Side-chain changes in a minibinder against a Bradyrhizobium cupin

The target was a cupin type-2 domain-containing protein from Bradyrhizobium.

Target sequence: MAPGSATGRHVHGMDYVIVPVTAGEMTIVAPSGERSKAQLAVGKSYFRKAGVEHDVLNETGSEIVFLEVELKP

Starting binder sequence: QLIIKANPKKIKKFMKVILKTFGKKGMSPKEIIKNLKLIIKSFKNAVKQFEKETKDKSKIKQLKEIYKHFKKEAKKQIKALKKALKLMQ

Folding the sequences together gives this model.
């Protein structure tokens, strides 16, 4: 994700695994508009279940790169 | 900047993005090797955790296939980087 960029509001329709390539801080915006921070670290991969709706922003001055592996039902 | 898709065919393209990203950060070959190894290890751990927490064998198979392709491509890059370092010594 480029600096200052956003994914746009979306719903994850599939389970997914995140494999970070860079360290970085993402801002997660809930449908309510509530903001939270997510820390990405090289070597700290994780998975999430389908059904989450959010917008993901890179409000940092650095590029954020990760692999997202979507798992079909 | 970029991302996504459970697709073995895209792993080579993503590996190029990873290496370009590391190059922009000014990483040495040794640092690139270290980070690639960390990524492989973390991906393996995520696969193990997913297996423990899910009963969906189809999703487990999909995840393992992507991991296998990623590991293979990452190890190719590590091998090339180690060869380059040996020639520099």
């Amino acid at each position: 994700m480029a600096p200052g960029s956003a994914t746009g509001r979306h719903v994850h329709g599939m389970d997914y695994v995140i494999v970070p390539v860079t360290a970085g801080e993402m801002t997660i915006v809930a449908p309510s508009g509530e903001r939270s921070k997510a820390q990405l670290a090289v070597g700290k991969s994780y998975f999430r279940k389908a059904g989450v709706e959010h917008d993901v922003l890179n409000e940092t001055g650095s590029e954020i790169v990760f692999l997202e592996v979507e798992l079909k039902p | 900047q970029l991302i996504i898709k459970a697709n073995p065919k895209k792993i080579k393209k993503f590996m190029k993005v990873i290496l370009k990203t590391f190059g922009k950060k000014g990483m040495s070959p040794k640092e690139i090797i270290k980070n690639l190894k960390l990524i492989i290890k973390s991906f393996k751990n995520a696969v193990k955790q997913f297996e423990k927490e899910t009963k969906d064998k189809s999703k487990i198979k999909q995840l393992k296939e992507i991991y296998k392709h990623f590991k293979k491509e990452a190890k190719k890059q590590i091998k090339a980087l180690k060869k380059a370092l040996k020639l520099m010594q």

All structures and outcomes described here were predicted by computation, and none was measured.

The first trial mutated binder phenylalanine 22 to leucine and glutamine 49 to glutamate, with no predicted change in the stability of the complex. Phe22 in the first helix had rested against target Val21, and Gln49 in the second against target Phe47. Both replacements only grazed those partners, while binder Ile4 gained a backbone hydrogen bond to target Glu68. The starting design remained the reference.

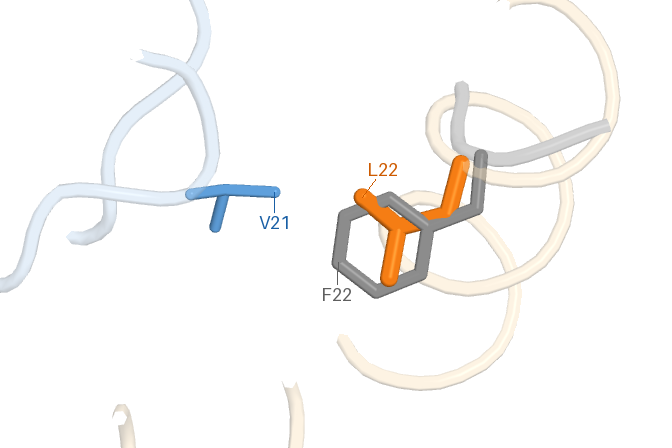
Binder phenylalanine 22 to leucine beside target Val21, with the old side chain in gray, the new one in orange and target residues in blue. These views use one predicted model apiece and draw its polar contacts as dashes; the text follows the consensus of the predictions, so the two can differ.

In the second trial, mutating glutamine 1 to methionine left predicted stability about the same. Glutamine had made no steady contact, whereas the nonpolar methionine settled among target Met1, Met26, Val56, Ile64 and Phe66, and binder Leu2 formed backbone hydrogen bonds with the target. Binder Phe14 and Lys59 lost contacts, which may have offset these gains. The mutation was not kept.

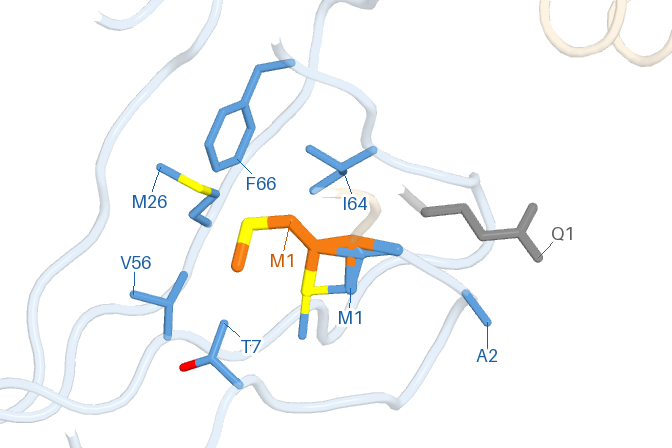
Glutamine 1 to methionine, with target Met1, Met26, Val56, Ile64 and Phe66.

The third trial combined phenylalanine 22 to tyrosine with isoleucine 66 to alanine and was predicted to be neutral. Tyrosine preserved the ring contact with target Val21 and added a hydrogen bond to its backbone. In the third helix, the short alanine gave up most of isoleucine's contact with target Val69. A gain and a loss may have cancelled, and the reference stood.

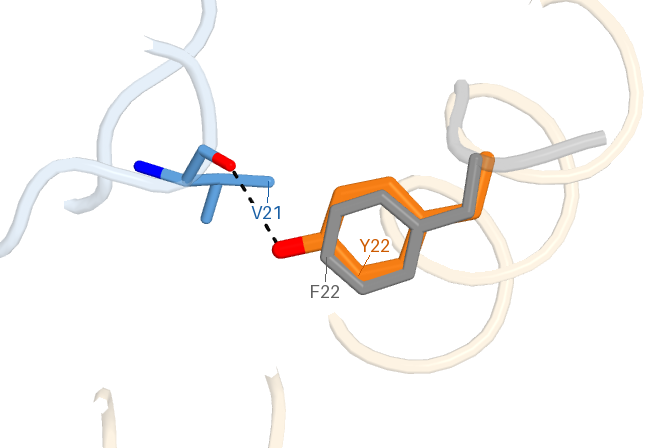
Phenylalanine 22 to tyrosine beside target Val21.

Mutating isoleucine 4 to tyrosine and isoleucine 39 to phenylalanine, in the fourth trial, was predicted to destabilize the complex. Ile4, on the binder's strand, had lain against target Glu70, but tyrosine merely brushed Glu68. In the second helix, Phe39 retained target Val21 and lost Val42. Either ring may have fitted poorly where an aliphatic chain had been, and both were discarded.

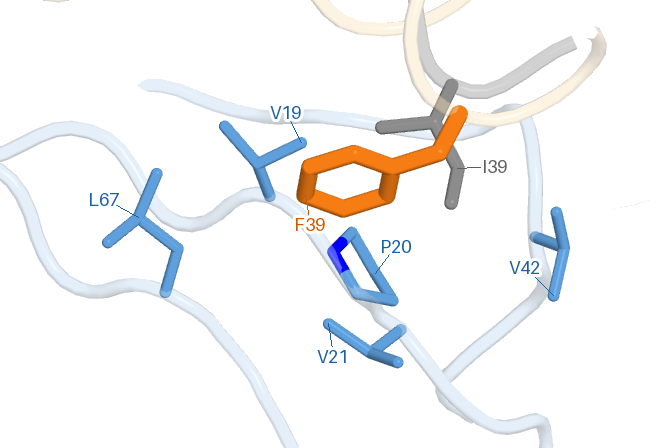
Isoleucine 39 to phenylalanine, with target Val19, Pro20, Val21, Val42 and Leu67.

The fifth trial changed phenylalanine 50 to tyrosine, which was predicted to stabilize the complex. This ring in the second helix still lay against target Phe47 and Leu71, and now also reached target Asp15 and hydrogen-bonded to it. A hydroxyl is a good donor to a carboxylate, so the likely benefit was a polar contact added at no cost in packing. Binder Ile4 also gained a backbone hydrogen bond to target Glu68. This design became the reference.

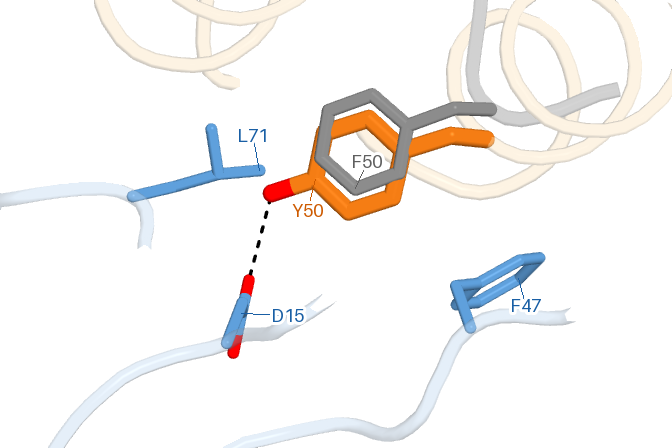
Phenylalanine 50 to tyrosine, with target Asp15, Phe47 and Leu71.

In the sixth trial, phenylalanine 43 to leucine together with alanine 46 to histidine was predicted to destabilize the complex. Leu43 kept the contact with target Val19, and His46 extended beyond target Ser45 to Val17 and Tyr46. Farther along the same helix, however, Tyr50 lost its hydrogen bond to target Asp15, and Glu53 left target Phe47. The bulky histidine may have nudged the helix, although the leucine could also have been responsible. Neither was retained.

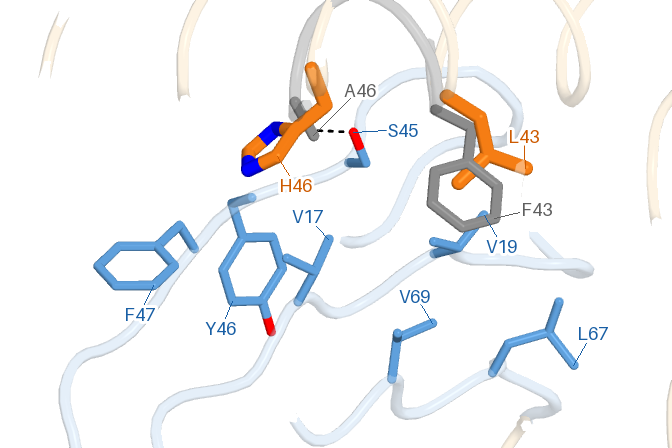
Alanine 46 to histidine and phenylalanine 43 to leucine, with target Val17, Val19, Ser45, Tyr46 and Phe47.

The seventh trial paired glutamine 1 to methionine with alanine 46 to threonine, and the prediction was a more stable complex. Met1 touched target Phe66, as glutamine did in the reference, but lacked its backbone hydrogen bond to target Met1. Thr46 met target Val17, Ser45, Tyr46 and Phe47 and hydrogen-bonded to the Ser45 backbone, while binder Ser42 gained backbone partners nearby. Threonine's methyl and hydroxyl seemed suited to this small, partly polar site. The earlier neutral result for methionine pointed toward threonine as the cause, though in a different background. Both mutations entered the reference.

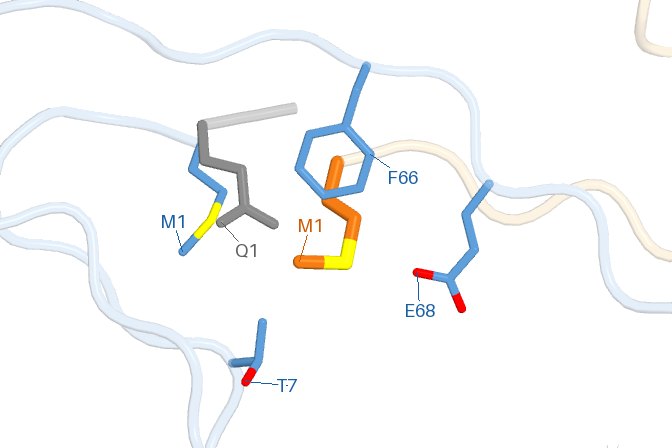
Glutamine 1 to methionine, with the old binder laid onto the new pose near target Met1, Thr7, Phe66 and Glu68.

The eighth trial, phenylalanine 43 to tryptophan, was predicted to destabilize the complex. The larger ring kept target Val19 and reached Leu67 and Val69 as well, so the contacts alone did not explain the result. Tryptophan may have crowded the space between helix and sheet. Phe43 stayed.

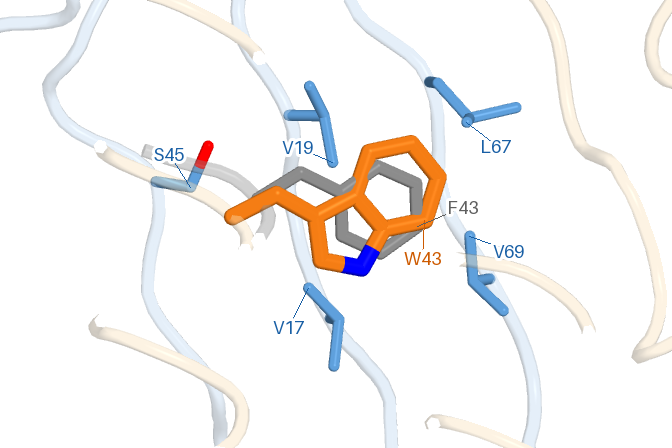
Phenylalanine 43 to tryptophan, with target Val17, Val19, Ser45, Leu67 and Val69.

For the ninth trial, glutamate 53 to isoleucine and glutamine 62 to phenylalanine, the predicted destabilization was large, and the binder could not be placed reliably. In the reference, Glu53 had touched target Phe47 and made a backbone hydrogen bond with Lys49. Gln62, in the third helix, had lain along target Leu71 and Lys72 and bonded to the Lys72 backbone. Nonpolar replacements cannot form side-chain hydrogen bonds, but the new contacts were unknown, and the pair was dropped without a clear cause.

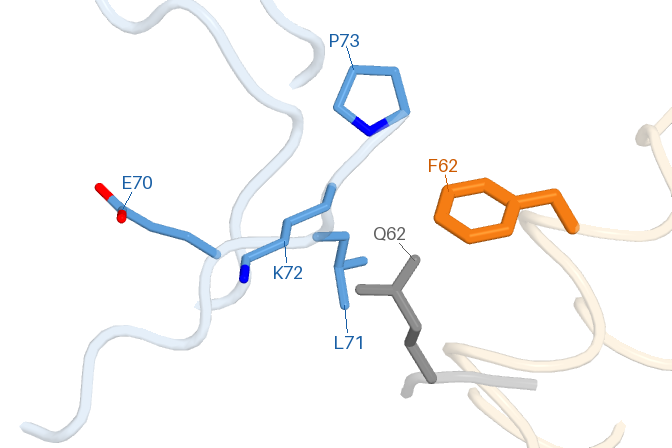
Glutamine 62 to phenylalanine, with the variant laid onto the earlier pose beside target Glu70, Leu71, Lys72 and Pro73.

In the tenth trial, isoleucine 4 to leucine and phenylalanine 22 to tyrosine were together predicted to stabilize the complex. Ile4 had by now been contacting target Leu67 and the Glu68 backbone. Leucine kept both and added contact with Val65 and a backbone hydrogen bond to Phe66, while binder Met1 gained backbone bonds to the target's N-terminus. Tyr22 again bonded to the target Val21 backbone. Closer strand pairing and the new hydroxyl could each have helped, and both mutations were carried into the reference.

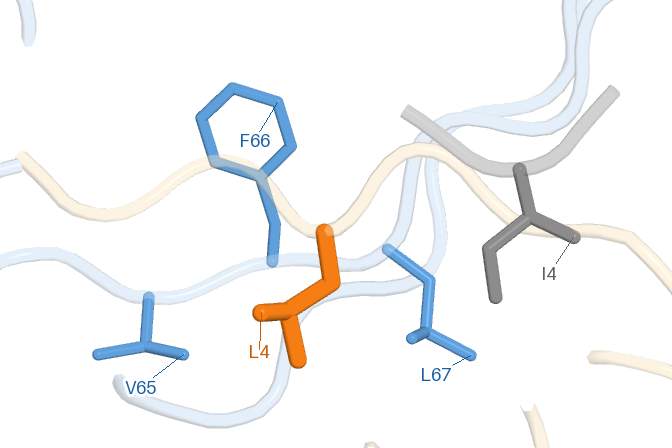
Isoleucine 4 to leucine, with the old binder laid onto the new pose beside target Val65, Phe66 and Leu67.

The eleventh trial, alanine 6 to leucine, made little difference to predicted stability. Just past the binder's strand, leucine preserved the backbone hydrogen bond to target Glu68 and added contact with Val69. Binder Lys5 lost its salt bridge to target Glu68, perhaps an even exchange. Ala6 was retained.

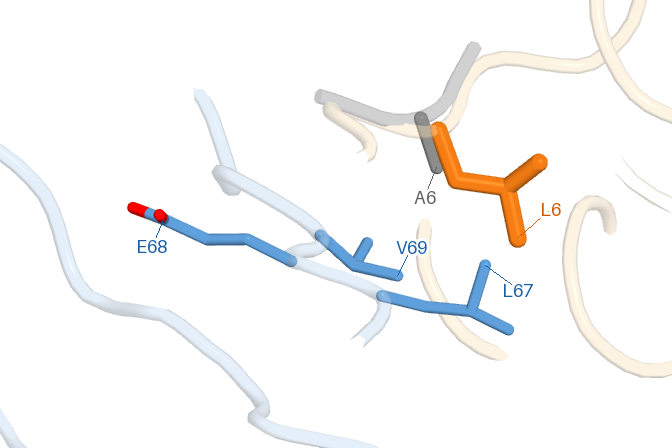
Alanine 6 to leucine, with target Leu67, Glu68 and Val69.

Predicted stability also held steady in the twelfth trial, phenylalanine 14 to threonine with phenylalanine 70 to leucine. From the first and third helices, both rings had touched target Leu67. Thr14 still did, Leu70 scarcely reached it, and new contacts appeared elsewhere. Aromatic rings seemed dispensable here, but the reference was unchanged.

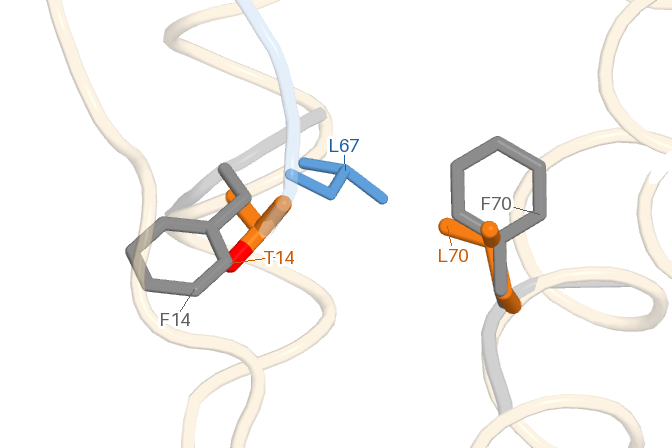
Phenylalanine 14 to threonine and phenylalanine 70 to leucine around target Leu67.

The thirteenth trial mutated tyrosine 22 to histidine and leucine 38 to phenylalanine, and was predicted to destabilize the complex. The shorter histidine lost the hydrogen bond and most of the contact with target Val21. In the second helix, Phe38 only skimmed target Val42 and Gly43, where leucine had sat against Val42. Either loss could have mattered, and neither mutation was kept.

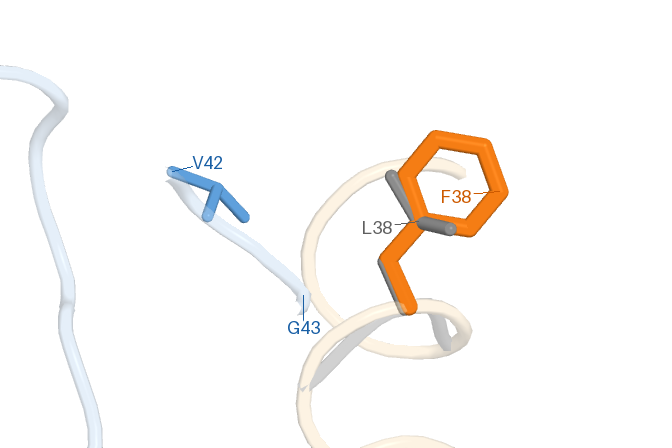
Leucine 38 to phenylalanine, with target Val42 and Gly43.

With alanine 6 to lysine and glutamine 49 to tryptophan, the fourteenth trial gave a predicted loss of stability. Trp49 lay against target Tyr46 and Phe47, much more contact than glutamine had made. Lys6, however, lost the backbone hydrogen bond to target Glu68, and binder Met1 lost its bonds to target Met1 and Ala2. Loosening at both ends of the strand may have outweighed the aromatic gain. The pair was discarded.

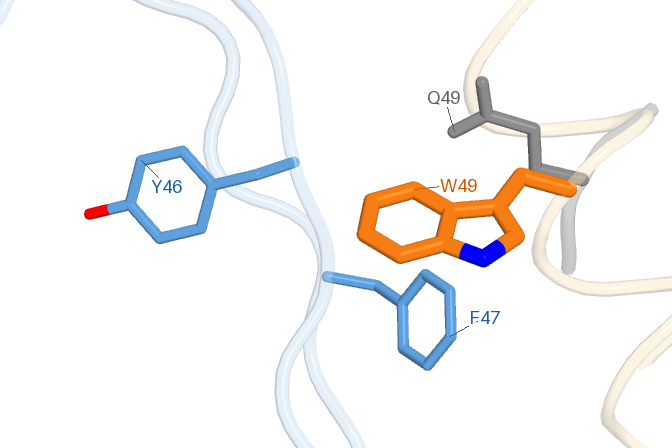
Glutamine 49 to tryptophan, with target Tyr46 and Phe47.

In the fifteenth trial, isoleucine 39 to leucine was predicted to leave the complex about as stable as before. Both isomers touched target Val42, suggesting that the branch point mattered little for a nonpolar chain of this size. Ile39 stayed.

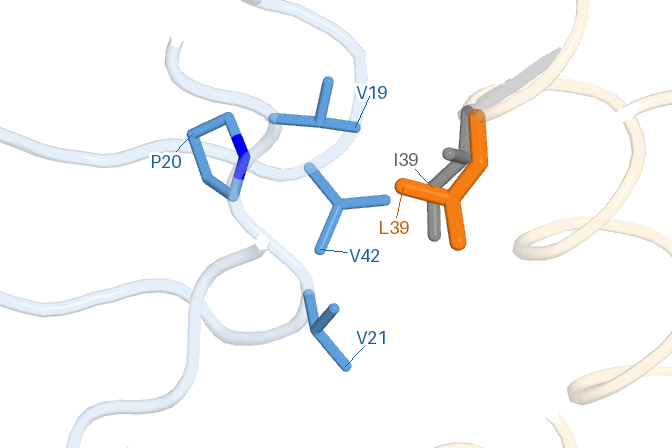
Isoleucine 39 to leucine, with target Val19, Pro20, Val21 and Val42.

The sixteenth trial shortened leucine 63 to alanine, with no appreciable predicted effect. From the third helix, leucine had touched target Val17, Val69 and Leu71. Alanine reached only Leu71, and binder Thr46 also lost target Val17. The contacts did not explain this tolerance, and the reference kept Leu63.

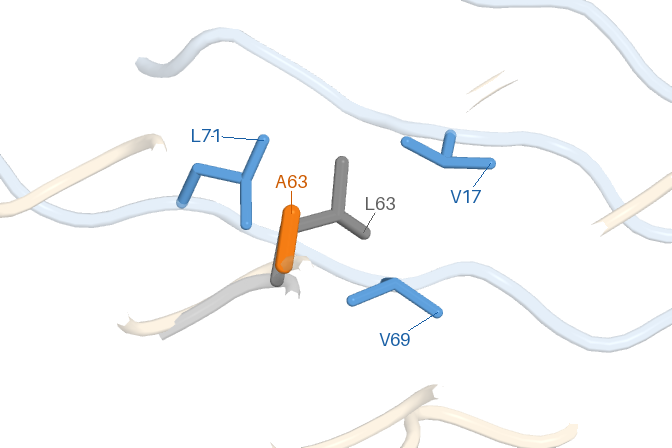
Leucine 63 to alanine, with target Val17, Val69 and Leu71.

The seventeenth trial, methionine 1 to arginine with glutamine 62 to lysine, was predicted to destabilize the complex greatly. Arginine left the nonpolar pocket lined by target Met26, Val56 and Ile64, lying instead against Thr7 and Phe66 and forming a salt bridge with Glu68. Binder Leu2 traded its backbone bond to target Ile64 for one to Glu68, suggesting a slipped strand. Lys62 kept target Leu71 but lost Lys72 and the bond to its backbone. Either charge could have been costly, and both were rejected.

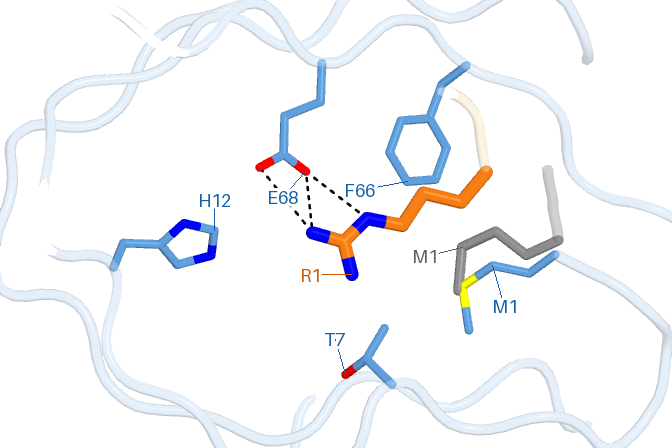
Methionine 1 to arginine, with the old binder laid onto the new pose near target Met1, Thr7, His12, Phe66 and Glu68.

The best design was the reference from the tenth trial, carrying Met1, Leu4, Tyr22, Thr46 and Tyr50. Its interface was modelled with confidence, and its complex was predicted to be far more stable than the starting one.

Final binder sequence: MLILKANPKKIKKFMKVILKTYGKKGMSPKEIIKNLKLIIKSFKNTVKQYEKETKDKSKIKQLKEIYKHFKKEAKKQIKALKKALKLMQ

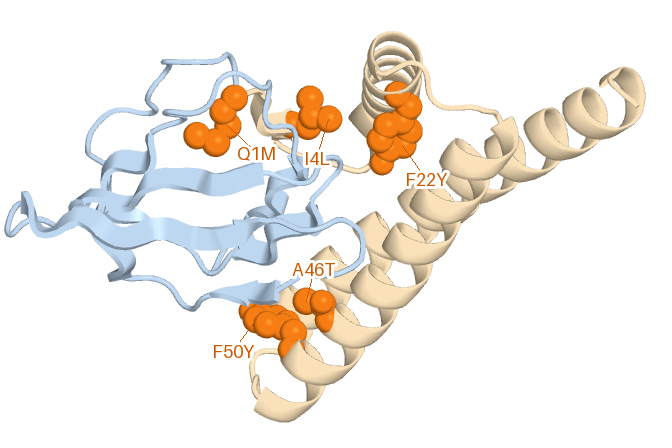
The final complex, with the target in pale blue, the binder in pale orange and side chains that differ from the start as orange spheres.

Against this target, the predictions favored a binder strand paired with the backbone from target Ile64 to Glu68, with methionine at binder position 1 in the nonpolar pocket and leucine at 4 against target Val65 and Leu67. On the helices, they favored side chains that combine packing with a hydrogen bond. The clearest was tyrosine at 50, facing target Asp15. Threonine at 46 near target Ser45 and tyrosine at 22 near target Val21 followed the same pattern, although each helped only as part of a pair. They also favored keeping phenylalanine at 43, a medium aliphatic chain at 39 and glutamine at 62, whose replacements both occurred in strongly destabilized pairs. Smaller side chains were tolerated at 14, 63, 66 and 70.

The predictions disfavored tryptophan at 43 and, on the evidence of paired mutations, rings at 4, 38, 39 and 46, positive charges at 1 and 6, and isoleucine at 53. Added bulk generally brought no predicted benefit when an existing hydrogen bond or salt bridge was lost along with it.